Mutating a minibinder against a C_GCAxxG_C_C family protein

The target is a C_GCAxxG_C_C family protein from Lentisphaerota, possibly a single domain of it: MNKAVELFTAVPKMHNCAQAVAAGCGADENLVKELSCCGGGKAPGGRCGALHGALLFVPPEKHEVVIREFVNAAGSESCREIKTGTPPFPCSECVRCAAELVEKYR

The starting binder has this sequence: QTLPEIFKENLPELEIYILSGDLNDAVDEGFGIVFEKEKETGEKKYSKKEIYEEVKKLREKILKKLNQ

All structures and binding effects described here are predicted by computation rather than measured in a laboratory.

Q: The starting binder has no reliable modelled pose, so its contacts are unknown. What does Y17Q+K48L, in its first and third helices, do?

A: Predicted binding is reduced. The mutant also lacks a reliable pose, leaving no contacts to explain the result. The starting design remains the current lead.

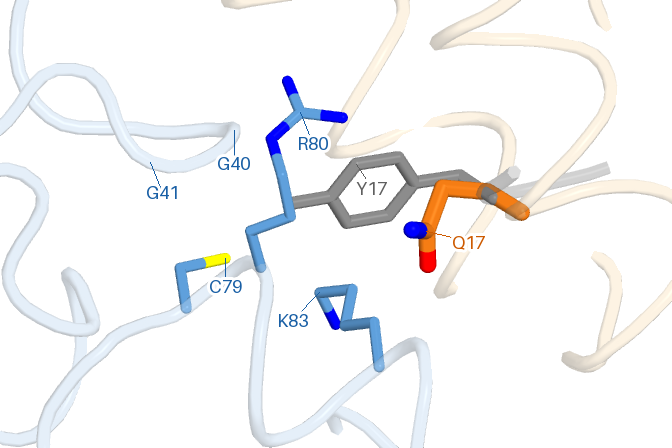
Y17Q near target G40, R80 and K83, with the old side chain in gray, the new one in orange and target residues in blue. These views use one predicted model apiece and draw its polar contacts as dashes; the description keeps to bonds found in a majority of the models.

Q: Binder D25, in the second helix, likewise has no known partner. How does D25E fare?

A: It is expected to reduce affinity. Lengthening the acidic side chain still gives no dependable pose, and the mutation is dropped.

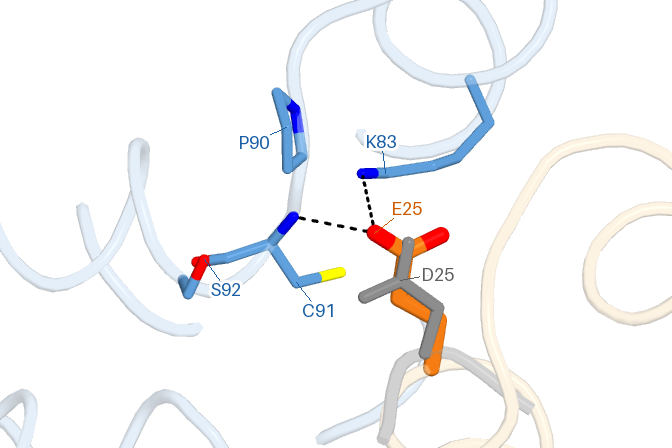
D25E near target K83, P90 and C91.

Q: What if two aspartates of that helix, neither with known contacts, become aromatic in D25F+D28Y?

A: This is a predicted loss. The pose remains uncertain, and the two effects cannot be separated.

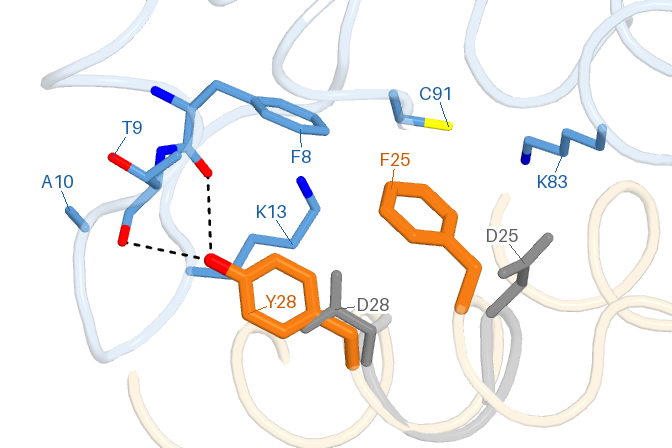
D25F+D28Y near target F8, K13 and K83, with the old binder overlaid on the new pose.

Q: What happens when the same D25 is shortened in D25A?

A: Predicted binding is improved, and this mutant becomes the current lead. A credible pose emerges, with A25 against target K83. A small, uncharged side chain may let the helix approach closely, and alanine also favors helix formation.

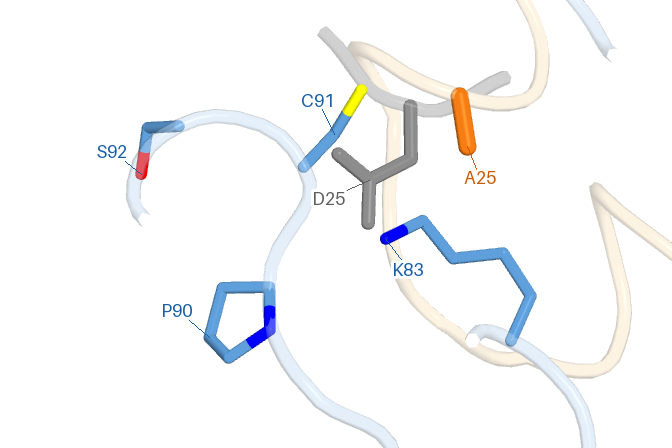
D25A near target K83, P90 and C91.

Q: Binder D22, in a loop, hydrogen-bonds to the backbone of target C91, while binder F35 rests on target S36 and C37. What comes of D22Q+F35L?

A: A large predicted loss follows, and the pose becomes unreliable. Removing the charge at 22, the ring at 35, or both could be responsible.

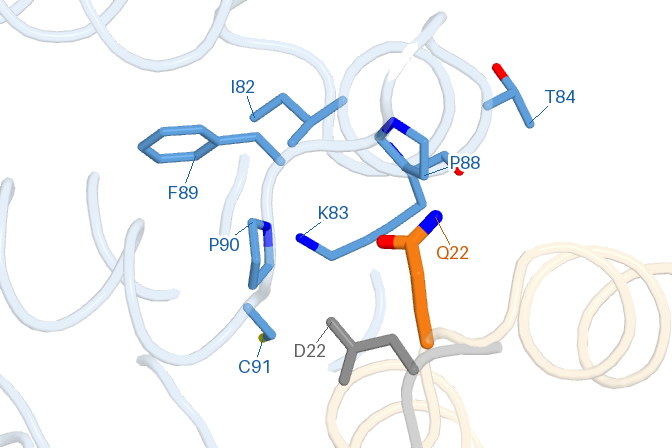
D22Q near target K83, P90 and C91, overlaid on the earlier pose.

Q: F31, in the binder's second helix, leans on target K13. How does F31W compare?

A: It is expected to be a much stronger binder and takes over as the current lead. W31 spreads across target K13, M14, H15 and N16, so the larger ring probably covers this loop more fully. Elsewhere, binder D22 gains packing on target C91 and binder E29 gains contacts with target G41 and K42, while binder Y17, F35 and K48 each lose a contact.

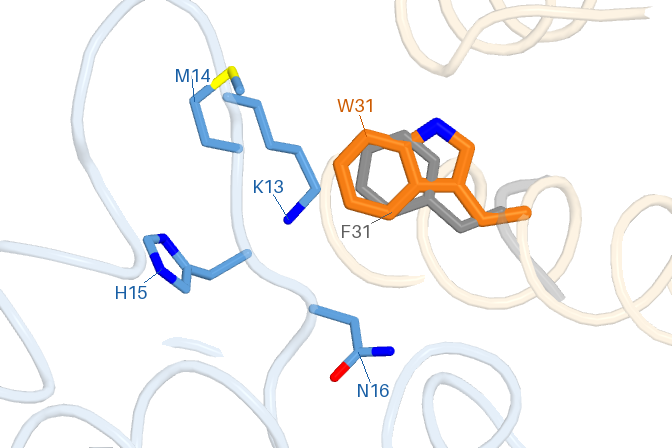
F31W with target K13, M14, H15 and N16.

Q: Binder D28 forms a salt bridge with target K13, hydrogen-bonds to the C17 backbone and lies against N16 and G39. Binder I33 only grazes target K42. What does D28F+I33N do?

A: Predicted binding is sharply reduced, with no trustworthy pose. Phenylalanine can make neither of the aspartate's polar interactions, a plausible cause, although I33N may contribute.

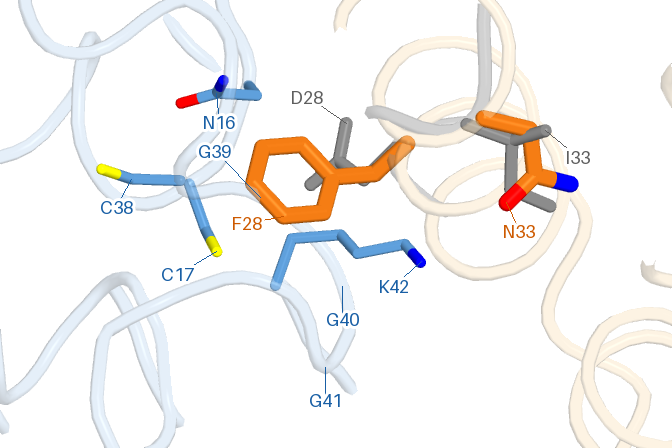
D28F+I33N near target N16, C17 and K42, overlaid on the earlier pose.

Q: D28W+W31Y changes both that aspartate and the tryptophan covering target K13 through N16. What is the result?

A: The mutant is expected to bind far more weakly and has no settled pose. It puts bulk at a polar site and shrinks the neighboring ring, and either could be costly.

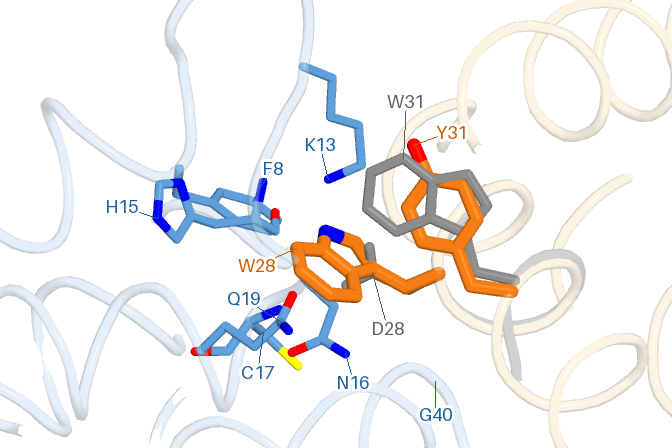
D28W+W31Y near target K13, H15 and C17, overlaid on the earlier pose.

Q: N24, early in the binder's second helix, touches target F8. What does N24H do?

A: Predicted binding is essentially unchanged, so the current lead stays. H24 keeps the F8 contact and hydrogen-bonds to target K13. Meanwhile, binder E29 loses its salt bridge to target K42 and binder E36 stops packing there, which may offset the new bond.

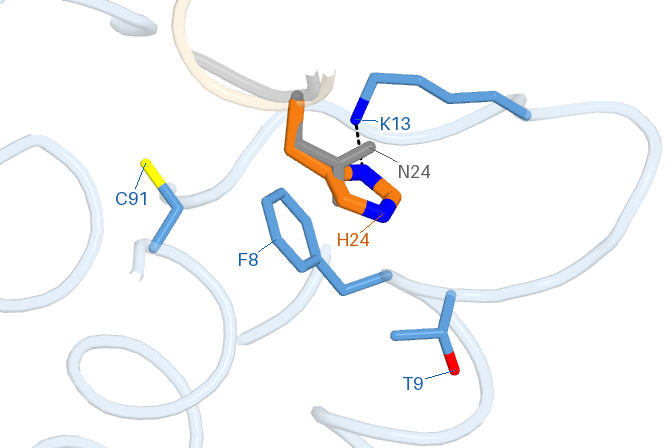
N24H with target F8, T9 and K13.

Q: Binder Y17 lies against target C79, R80 and K83, binder N24 against target F8, and binder A25 against target K83. How does Y17F+N24G+A25E fare?

A: It is expected to reduce affinity greatly. F17 contacts target G40, C79 and K83, while G24 merely brushes target K13. E25 forms a salt bridge with target K83 and engages C91, but binder D22 loses those same interactions. The glutamate may displace D22, and glycine may loosen the helix, though no single mutation can be blamed.

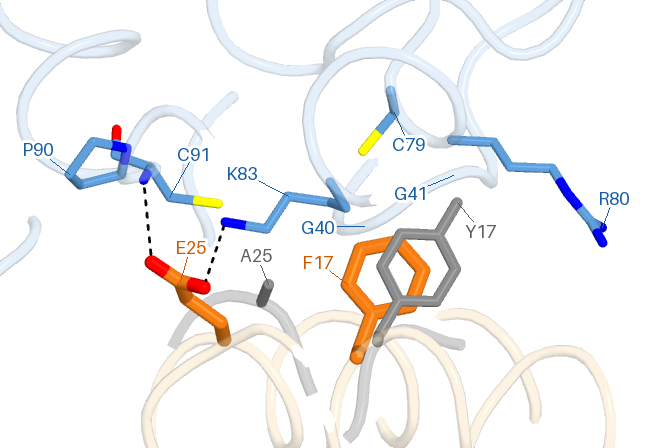
Y17F+A25E with target C79, K83 and C91.

Q: Binder I16 packs against target R80. Binder D22 has a salt bridge to target K83, plus packing and a backbone hydrogen bond at C91. What does I16A+D22E do?

A: The outcome is a predicted loss. A16 still touches R80, and E22 keeps the C91 contacts and reaches target P90. However, the K83 salt bridge disappears, as does binder A25's contact there. Aspartate's length may suit this site better, though the smaller residue at 16 could also matter.

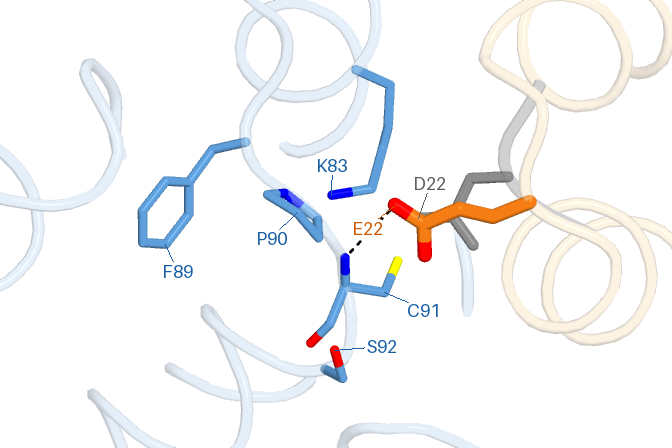
D22E with target K83, P90 and C91.

Q: Binder E29 pairs with target K42 and hydrogen-bonds to the G41 backbone, while binder D28 and W31 both engage target K13 and N16. What follows from D28N+E29I+W31F?

A: Predicted binding falls steeply, and no reliable pose remains. Two salt bridges become impossible and the earlier F31W is undone, so there are several plausible causes.

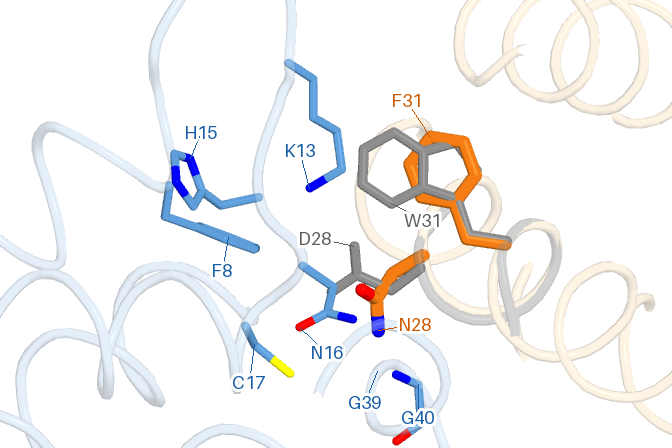
D28N+W31F near target K13, N16 and C17, overlaid on the earlier pose.

Q: In the current lead, binder F35 touches only target S36. What is the effect of F35P?

A: It is expected to be a much weaker binder, with an uncertain pose. Proline lacks the backbone NH that helices use for hydrogen bonding, so it may distort the helix carrying D28 and W31 as well as removing the ring.

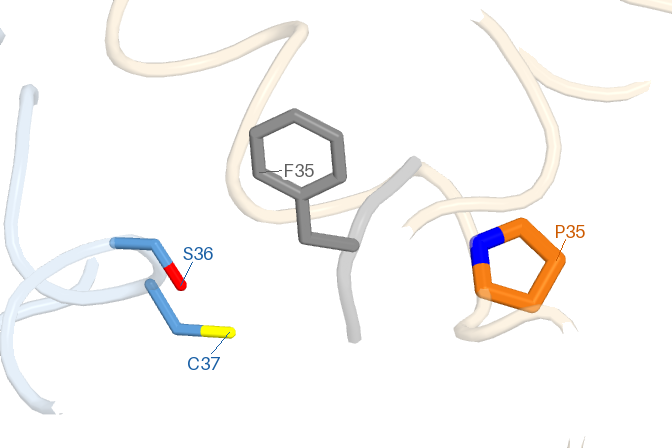
F35P near target S36 and C37, overlaid on the earlier pose.

Q: Binder D28 sits between target K13 and the C17 backbone. What does reversing its charge with D28K do?

A: This brings a large predicted loss and leaves the pose unresolved. Lysine probably repels K13, and it cannot accept a hydrogen bond from the backbone.

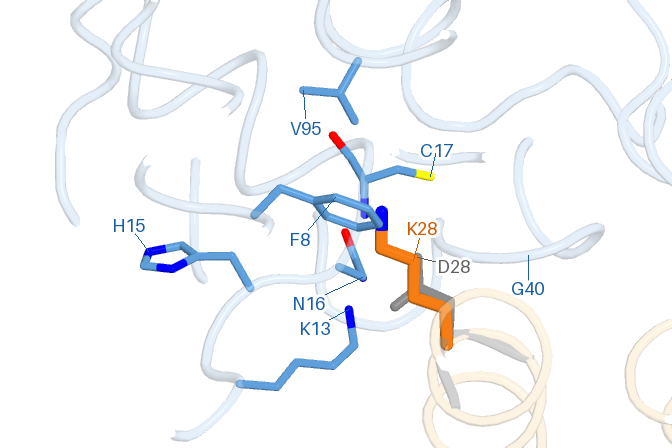
D28K near target K13, N16 and C17, overlaid on the earlier pose.

Q: What about D28E, which keeps the charge beside target K13 and C17 but adds one carbon?

A: Predicted binding is greatly reduced. E28 retains the salt bridge and the C17 hydrogen bond, and even adds contacts with target F8 and G40. Binder E36 and Y52 stop packing on target K42 and K13, respectively. The contacts do not explain so large a drop, but the site may need aspartate's short reach as well as its charge.

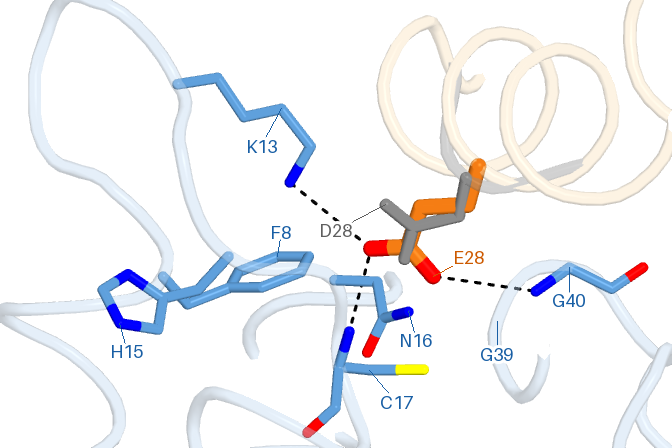
D28E with target F8, K13, C17 and G40.

Q: Binder N24 touches target F8, and binder G32 makes only faint contact with target C37 and K42. How does N24H+G32S compare?

A: It is expected to enhance affinity and becomes the current lead. H24 again hydrogen-bonds to target K13. S32 hydrogen-bonds to the backbone of target C37 and G39 and nestles against C37 and K42, while binder E36 loses its K42 contacts. Since N24H alone is neutral, the serine probably helps in this setting, perhaps by meeting exposed backbone groups in the loop.

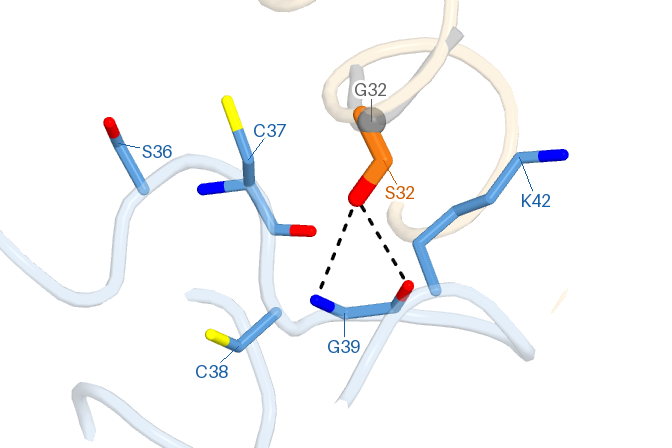
G32S with target C37, G39 and K42.

Q: Y52, in the binder's third helix, rests on target K13. What does Y52W do?

A: Predicted binding is reduced. W52 makes no lasting target contact, and binder K48 loses its hydrogen bond to target Q19. The larger ring may fit poorly and disturb this helix.

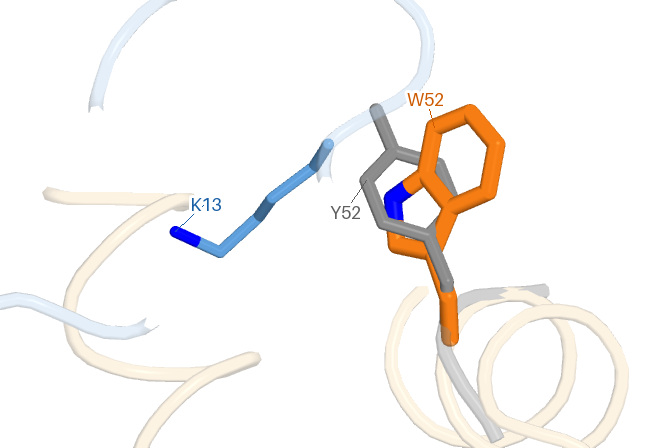
Y52W with target K13.

Q: Binder Y17 contacts target C79, R80 and K83, binder E29 engages target G41 and K42, and binder K44, in a loop, has no regular partner. What comes of Y17M+E29L+K44E?

A: The result is a predicted gain, and all three mutations enter the current lead. M17 touches only target K83, L29 lies against target G40 and K42, and E44 has no stable contact. Binder E13 now supplies a salt bridge to K42, binder D22 gains packing on K83, and binder F35 leaves target S36. Leucine may suit the glycines and lysine's hydrocarbon stem while E13 meets the charge, but the credit cannot be divided.

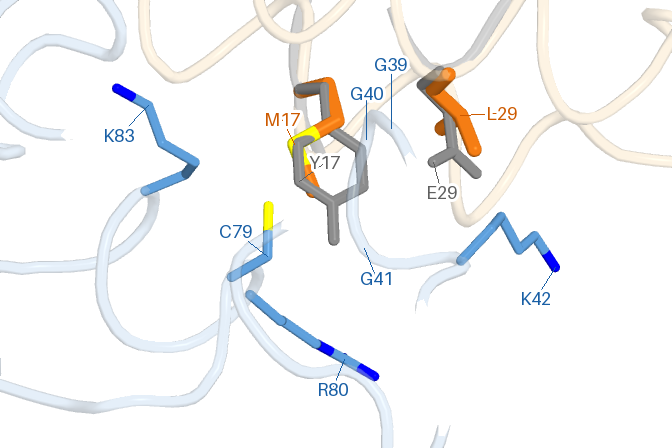
Y17M+E29L with target G40, K42 and K83.

Q: Binder S32 hydrogen-bonds to the backbone of target C37 and G39. What happens when S32G restores the glycine?

A: Predicted binding is about the same, and the current lead keeps S32. G32 only skims target S36, C37 and K42, and binder E36 replaces E13 as K42's salt-bridge partner. The serine's hydrogen bonds therefore seem dispensable in this background.

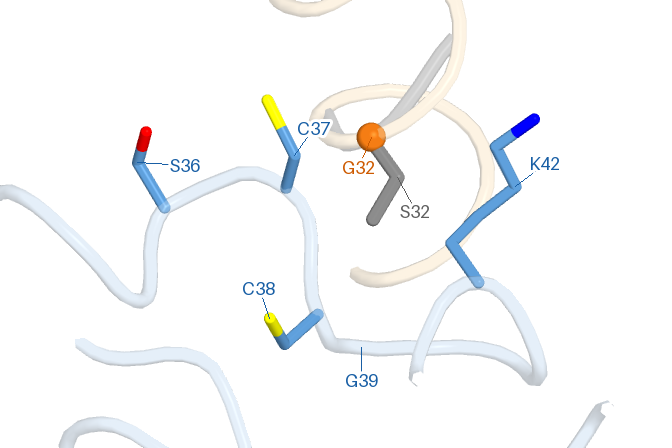
S32G with target S36, C37, G39 and K42.

The best design overall carries Y17M+N24H+D25A+E29L+F31W+G32S+K44E. It has a confidently modelled interface and is expected to bind far more strongly than the starting design: QTLPEIFKENLPELEIMILSGDLHAAVDLGWSIVFEKEKETGEEKYSKKEIYEEVKKLREKILKKLNQ

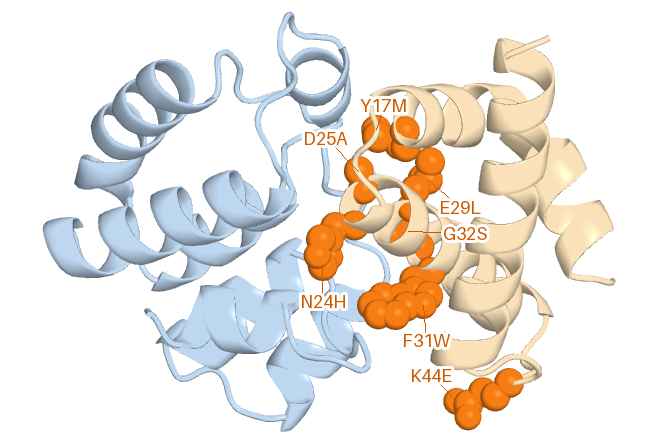
The final complex, with the target in pale blue, the binder in pale orange and side chains that differ from the start as orange spheres.

The predictions favor a binder whose second helix carries most of the interface. The clearest preferences are a short acid, D28, meeting target K13 and the C17 backbone, a broad aromatic ring, W31, over target K13 through N16, and a small neutral residue, A25, against target K83. Binder D22 also appears worth keeping beside target K83 and C91, although it is never mutated alone.

Around this core, the predictions favor nonpolar binder residues at 16, 17 and 29 against target R80, K83 and K42, with a nearby glutamate to pair with K42. Binder Y52 is preferred to tryptophan, and binder K48 reaches target M14 and Q19. Position 24 accepts asparagine or histidine beside target F8, and position 32 accepts serine or glycine, with serine helping in only one setting.

The predictions disfavor replacing D28, even with glutamate, as well as an acid at 25 or a proline at 35. On this target, extra contacts alone do not ensure better predicted binding, and side-chain size appears to matter alongside charge.